Mutations in a nanobody directed at a Psychrobacter LprI family protein

The target is a lysozyme inhibitor LprI family protein from Psychrobacter: MNNKKWLIGIGVTLGIMMNNVSAQNSEYCDREKYDTASLKQCGMKDLKMEKEKLDQVYKKLMSTLDSENKKLLKISQLAWVDFSKKDCVFQTDWETGTMGPLMSISCETGVTEDRRKSLEDRLTFELEYN

The starting nanobody, numbered sequentially like the target, is: EVQLVESGGGLVQPGGSLRLSCAASGRTSSTFIMGWFRQAPGQEREFVALILWYPGYTDYSDSAKGRFTISRDNAKNTVYLQMNSLKPEDTGVYFCAARNIASREFSYWGQGTQVTVSS

Predicted structure:
């Protein structure tokens, strides 16, 4: 089940319900609410947006590289993904309360933004000198 | 390393408003928590507000809640403190501060900006 969010409720998620569910559960966050669920939802939205921005830059950079550098970038990115998630868990493990998951999500979002900017710098170089 | 530079302080009458800015040049992913503190003459530095850069969670001291709003602009790497309904007891030097996500203490501080509320 690659994307279990589409197979949970068989016919229960009618087209109207699917549209409503998608708008309310995955993309909606109320930044004026400070309960744990609302904060986590906004944190996950921010992380998703940064991951999408990183993916766009990665794909564009990949398209500019020769075959050897494509291989190096792919290996580097896989290692970075694994490292960044694990390191953010470690770096925020001191927070044991309900804020712990939010701190880890915030960490991942920030390091994802840093990675995107690093790849953008390389992409700028490739576009200027090629 | 992050460098913090405050601006926007000044003299204002009671009931007035000011907006403080803190430019956070060199901010990296490790400094996700930023805040404002203030210090009146002869007093200890006191917490005013903080913001978690992602997802924008905010917290306030009792004296600031309802009157002050902390916010940030990701593109400008800047944190703001909108201060409304100012009172003479809000007078003091306002410091921008930043805290590493892995730390329990604010360790980066600006030089401060003076806010004076008097008639």
């Amino acid at each position: 089940m690659n994307n279990k969010k589409w197979l949970i409720g068989i016919g229960v998620t009618l087209g109207i319900m699917m549209n409503n569910v998608s708008a309310q559960n995955s993309e909606y966050c109320d930044r004026e609410k400070y309960d744990t669920a609302s904060l986590k939802q906004c944190g996950m939205k921010d992380l998703k947006m940064e991951k999408e921005k990183l993916d766009q830059v990665y794909k564009k950079l990949m398209s500019t590289l020769d075959s050897e550098n494509k291989k190096l970038l792919k290996i580097s990115q896989l290692a970075w993904v694994d490292f960044s998630k694990k390191d953010c868990v470690f770096q925020t493990d001191w927070e044991t309360g309900t804020m712990g998951p939010l701190m880890s999500i915030s960490c991942e979002t920030g390091v994802t933004e840093d990675r995107r900017k690093s790849l953008e710098d390389r992409l700028t170089f490739e576009l200027e000198y090629n | 390393e992050v460098q913090l530079v405050e601006s926007g302080g000044g003299l204002v009458q009671p009931g007035g408003s000011l907006r403080l800015s803190c430019a956070a040049s060199g901010r990296t992913s490790s400094t996700f928590i930023m805040g404002w503190f203030r210090q009146a003459p002869g007093q200890e530095r006191e917490f005013v507000a903080l913001i978690l850069w992602y997802p924008g969670y905010t917290d306030y001291s009792d004296s600031a809640k309802g009157r002050f709003t902390i916010s940030r602009d990701n593109a400008k790497n800047t944190v703001y403190l909108q201060m409304n309904s100012l009172k003479p007891e809000d007078t003091g030097v306002y410091f921008c501060a930043a805290r590493n996500i892995a730390s329990r203490e604010f360790s980066y501080w600006g030089q401060g900006t003076q806010v004076t509320v008097s008639s």

All structures and binding effects described here are predicted by computation, not measured in the laboratory.

1. The starting nanobody, the initial reference, receives F32W, Y57A and R99W. Its F32 (CDR1) packs against target S106, C107 and G110, Y57 (CDR2) against target Y34, L39 and M99, and R99 (CDR3) grazes target W94. The design ranks about level and is not kept. In a shifted pose, W32 meets target T92, M103 and S106, A57 retains only L39, and W99 reaches L7 and W94. Binder R104 gains a salt bridge to target D93, while binder I101 loses its backbone hydrogen bond to W94. Gains and losses may cancel.

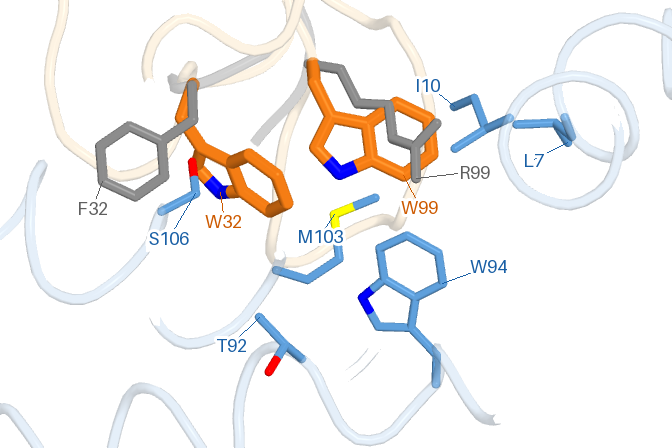
F32W and R99W near target T92, W94, M103 and S106, with old side chains gray, new ones orange and target residues blue. These views use one predicted model apiece and draw its polar contacts as dashes; some don't hold up in repeat predictions, and the text doesn't count them.

2. P55L is paired with S103D. Binder P55 (CDR2) contacts target C42, G43 and L102, and its backbone hydrogen-bonds to target R31; binder S103 (CDR3) only brushes target W94. The design is predicted to bind worse. No reliable pose emerges, and neither mutation can be singled out.

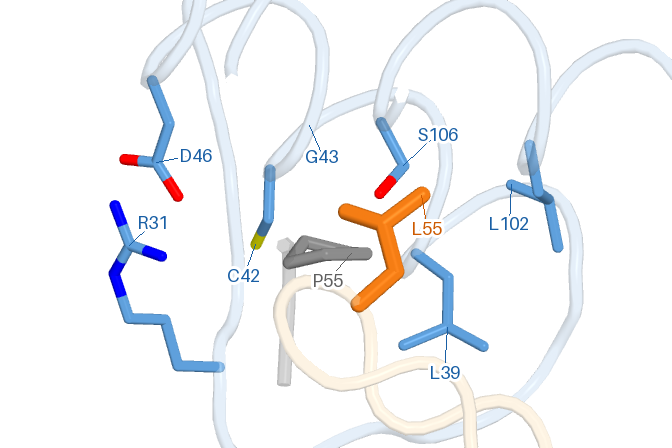
P55L among target R31, C42, G43 and L102.

3. P55I, Y57V and T58M alter CDR2, where P55 adjoins target C42, G43 and L102, Y57 covers target Y34, L39 and M99, and T58 hydrogen-bonds to Y34. This design ranks lower, and its placement is uncertain. Losing both an aromatic ring and the threonine hydroxyl may loosen the loop's hold around Y34.

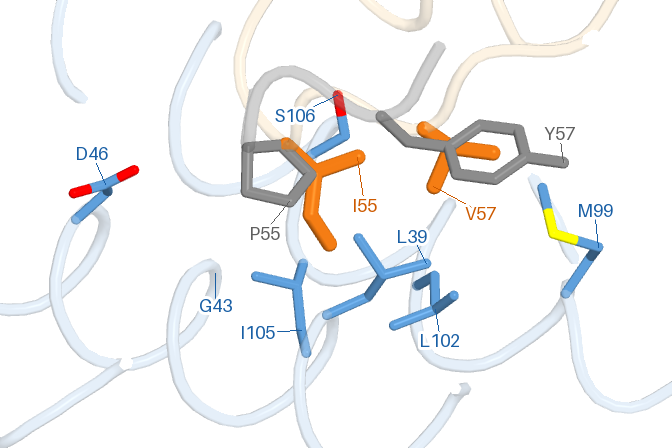
P55I and Y57V with target L39, G43, M99 and L102.

4. G56P replaces a CDR2 glycine that has no stable target contact. The result is expected to be a weaker binder, and no dependable complex is modelled. Proline restricts the backbone, which may be awkward directly after another proline, binder P55.

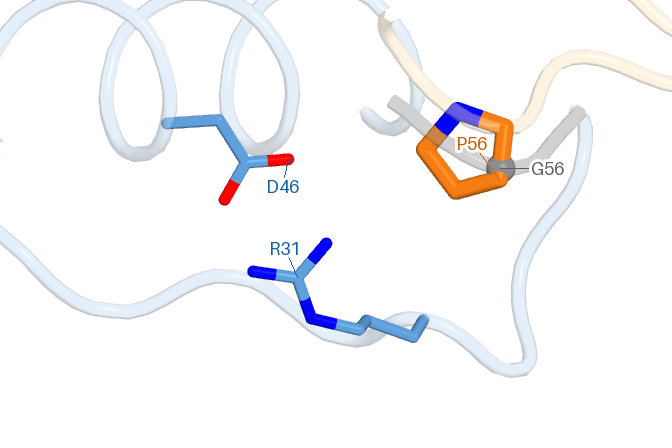
G56P near target R31 and D46.

5. T28I, Y54F and P55A are combined. Binder T28 (CDR1) grazes target D114, and P55 meets target R31, C42, G43 and L102. Y54 (CDR2) lies against target D46, S106 and T109, with a backbone hydrogen bond to S106 and another hydrogen bond to E113. The modelled interface deteriorates, leaving no trustworthy pose. Phenylalanine lacks the hydroxyl that probably serves E113, although the other mutations may contribute.

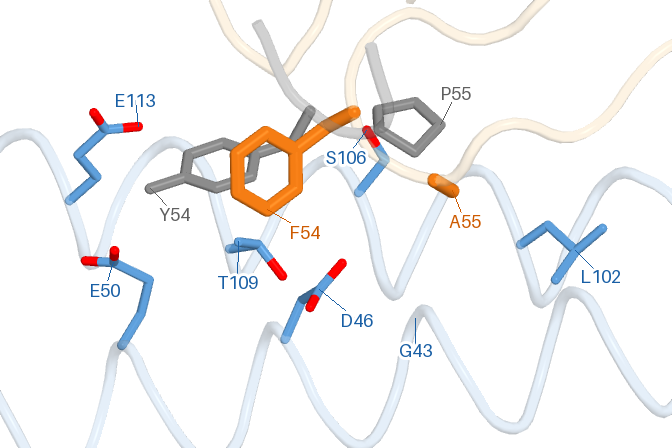
Y54F and P55A with target D46, L102, S106, T109 and E113.

6. I101D changes a CDR3 residue that rests on target M103 and hydrogen-bonds through its backbone to target W94. The mutation is expected to reduce affinity, and the binding mode becomes unclear. A carboxylate is costly to strip of water and probably suits the methionine poorly.

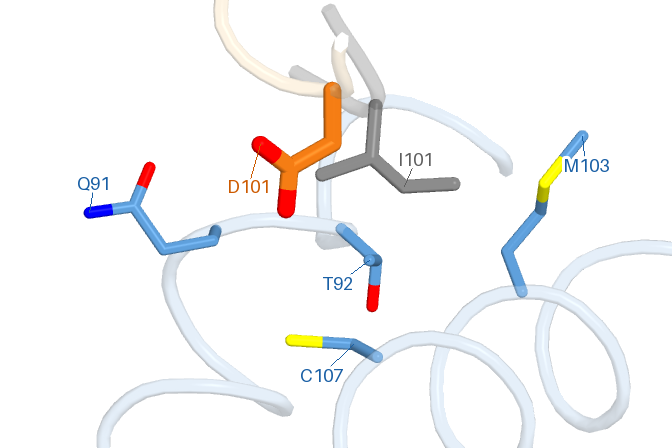
I101D near target Q91, T92, M103 and C107.

7. Y57N, R99T and I101L are introduced together. In the reference, Y57 contacts target Y34, L39 and M99, R99 skims target W94, and I101 engages target W94 and M103. Binding is predicted to be worse. Without a credible pose, the effects of the lost ring, lost charge and altered branching cannot be separated.

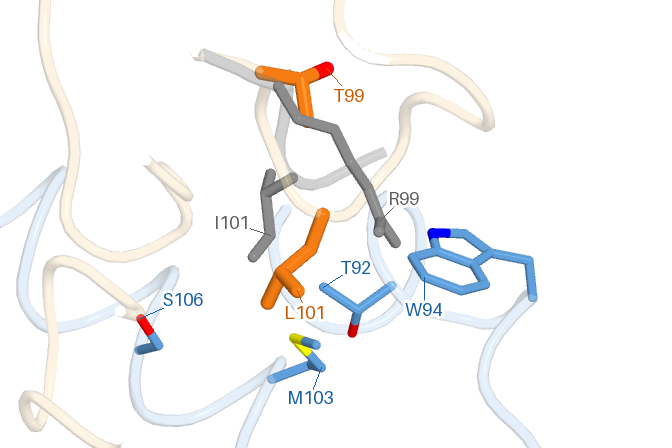
I101L and R99T with target T92, W94, M103 and S106.

8. S103L enlarges the binder serine that lightly touches target W94. The ranking is essentially unchanged, and the reference stands. The pose shifts and the leucine finds no lasting partner, suggesting that added hydrophobic bulk has little to act on here.

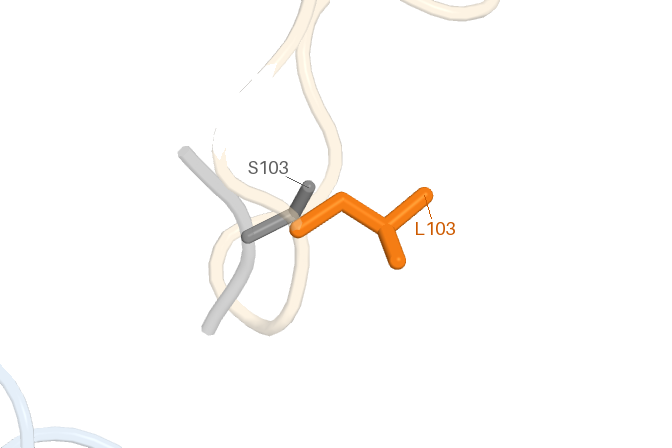
S103L, with no target residue near enough to be drawn.

9. F32M, Y54H and Y57M exchange three aromatic binder residues. F32 lies on target S106, C107 and G110, Y54 spans target D46, S106, T109 and E113, and Y57 meets target Y34, L39 and M99. A weaker binder is expected, with no convincing pose. The smaller or more flexible replacements may together cover the helical surface less well.

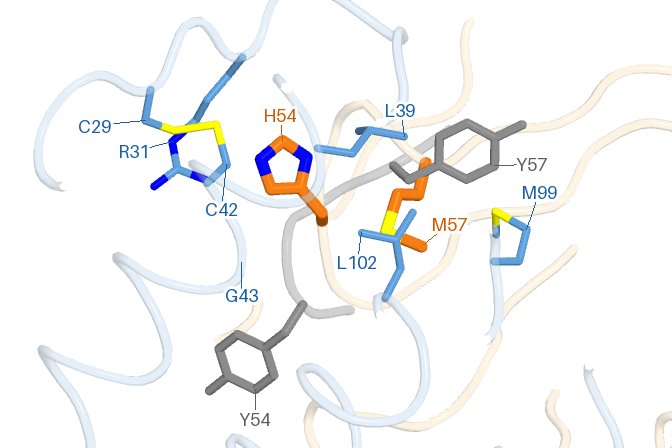
Y54H and Y57M with target R31, L39, C42, M99 and L102.

10. T31I accompanies P55L. Binder T31 (CDR1) has no persistent target contact, whereas P55 touches target R31, C42, G43 and L102. The design is predicted to bind far better and becomes the reference. The pose shifts, with I31 still lacking a steady partner and L55 packing on L102. Binder F32 gains target M99, Y54 gains G110 and I101 gains S106, while binder S29 loses target V111 and L52 loses L102 and M103. The benefit may come from this reseating. Because P55L also appears in design 2, its partner mutation seems to matter, but neither change is tested alone.

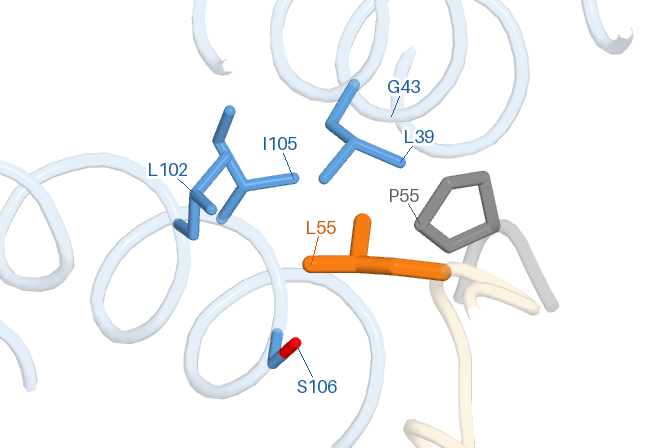
P55L with target L39, G43, L102, I105 and S106.

11. F32L alters the binder ring that now sits on target M99, M103 and S106. The design ranks far lower, and no pose can be assigned with confidence. Leucine is also hydrophobic, so the likely loss is the broad, flat surface that phenylalanine presents to the two methionines.

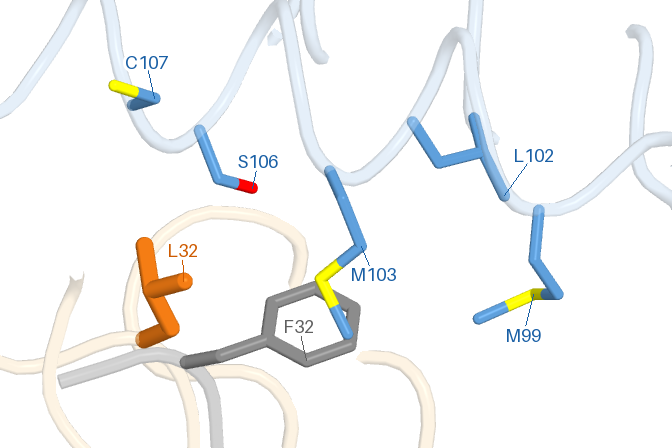
F32L with target M99, M103 and S106.

12. I33V shortens a CDR1 side chain in marginal contact with target I10. Predicted binding is about the same, and the mutation is not retained. Valine touches I10 just as lightly, consistent with a peripheral role.

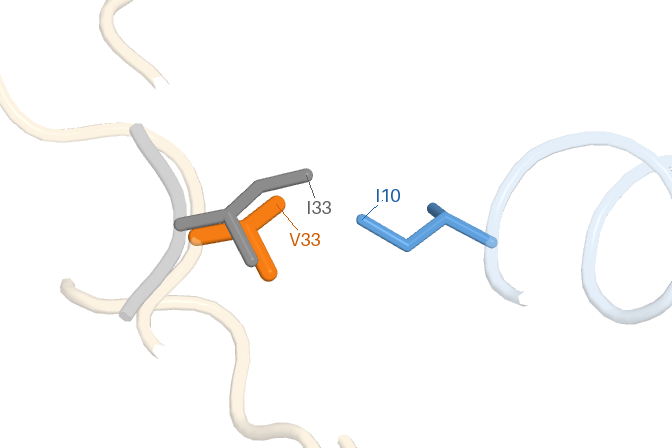
I33V beside target I10.

13. A102G removes a CDR3 methyl group that grazes target Q91 and W94. It is expected to enhance affinity and is carried into the reference. Glycine keeps those faint contacts and adds one with target M103, while binder framework residue R45 loses contact with target M1. These changes hardly explain the gain, though a freer backbone may help the loop settle.

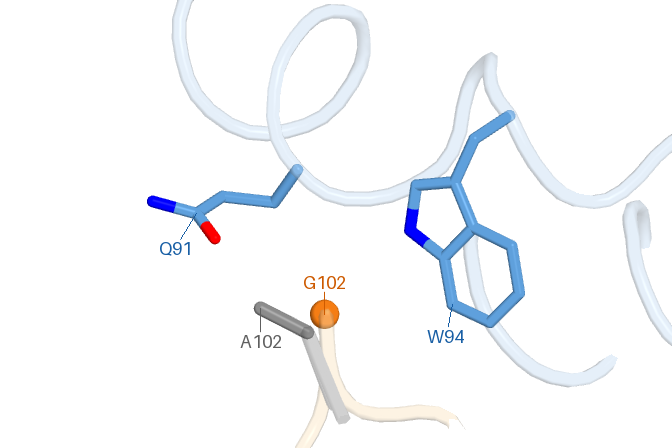
A102G near target Q91 and W94.

14. L55Y, D59L and S103I are applied together. Binder L55 rests on target L102, D59 (CDR2) has no consistent target contact, and S103 brushes target W94. The design is expected to be a much weaker binder, and its pose is unresolved. Tyrosine may be too bulky at position 55, but the other mutations cannot be excluded.

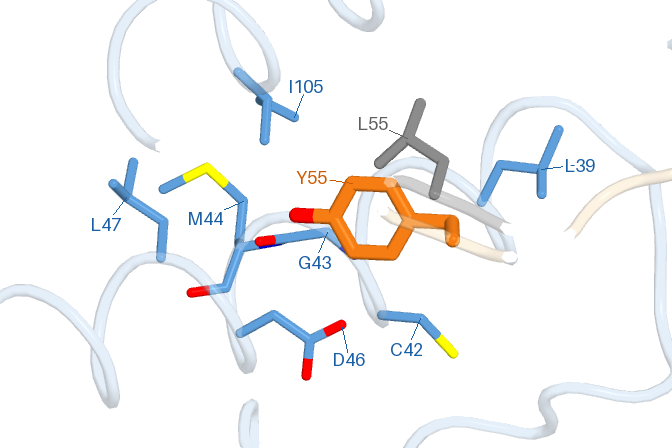
L55Y with target L39, C42, G43, D46 and I105.

15. L52F, G56P and I101V are combined. Binder L52 and G56, both in CDR2, lack stable target contacts, while I101 packs against target M103, S106 and C107. The modelled interface improves, and all three are kept. F52 skims target L102, P56 settles against target R31, L39 and C42, and V101 retains S106 and C107. Binder T58 recovers its hydrogen bond to target Y34, and F32 loses a contact with L102. The proline's new packing plausibly helps, though its share is unknown. Unlike in design 4, it follows leucine rather than proline, which may let the loop accommodate it.

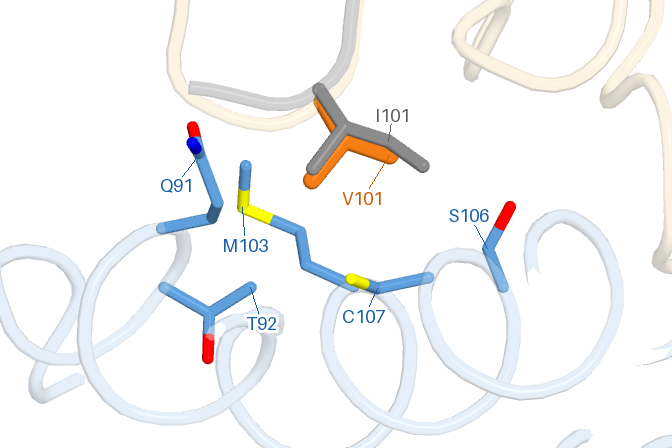
I101V with target M103, S106 and C107.

Design 15 is the best overall, with a confidently modelled interface and far better predicted binding than the start. It carries T31I, L52F, P55L, G56P, I101V and A102G: EVQLVESGGGLVQPGGSLRLSCAASGRTSSIFIMGWFRQAPGQEREFVALIFWYLPYTDYSDSAKGRFTISRDNAKNTVYLQMNSLKPEDTGVYFCAARNVGSREFSYWGQGTQVTVSS

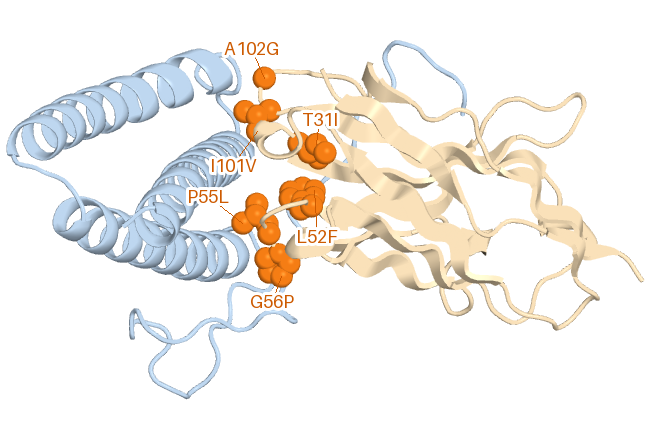
The final complex, with the target pale blue, the binder pale orange and side chains differing from the start as orange spheres.

The predictions favor nonpolar packing across the target's helical face from M99 to G110. Binder position 32 needs an aromatic ring over target M99 and M103, and position 101 suits a branched hydrophobic residue against target S106 and C107. Binder Y54 combines packing with a hydrogen bond to target E113, while binder S29 and T58 supply hydroxyls for target D114 and Y34. In CDR2, leucine at 55, proline at 56 and tyrosine at 57 cover target L102, R31, C42, L39 and Y34, although the leucine and proline are favored only alongside other mutations. In CDR3, glycine is preferred to alanine at 102, and R104 rests on target W94. The models argue against leucine at binder position 32, aspartate at 101 and consecutive prolines at 55 and 56, and, less certainly, against tyrosine at 55 or replacing Y54.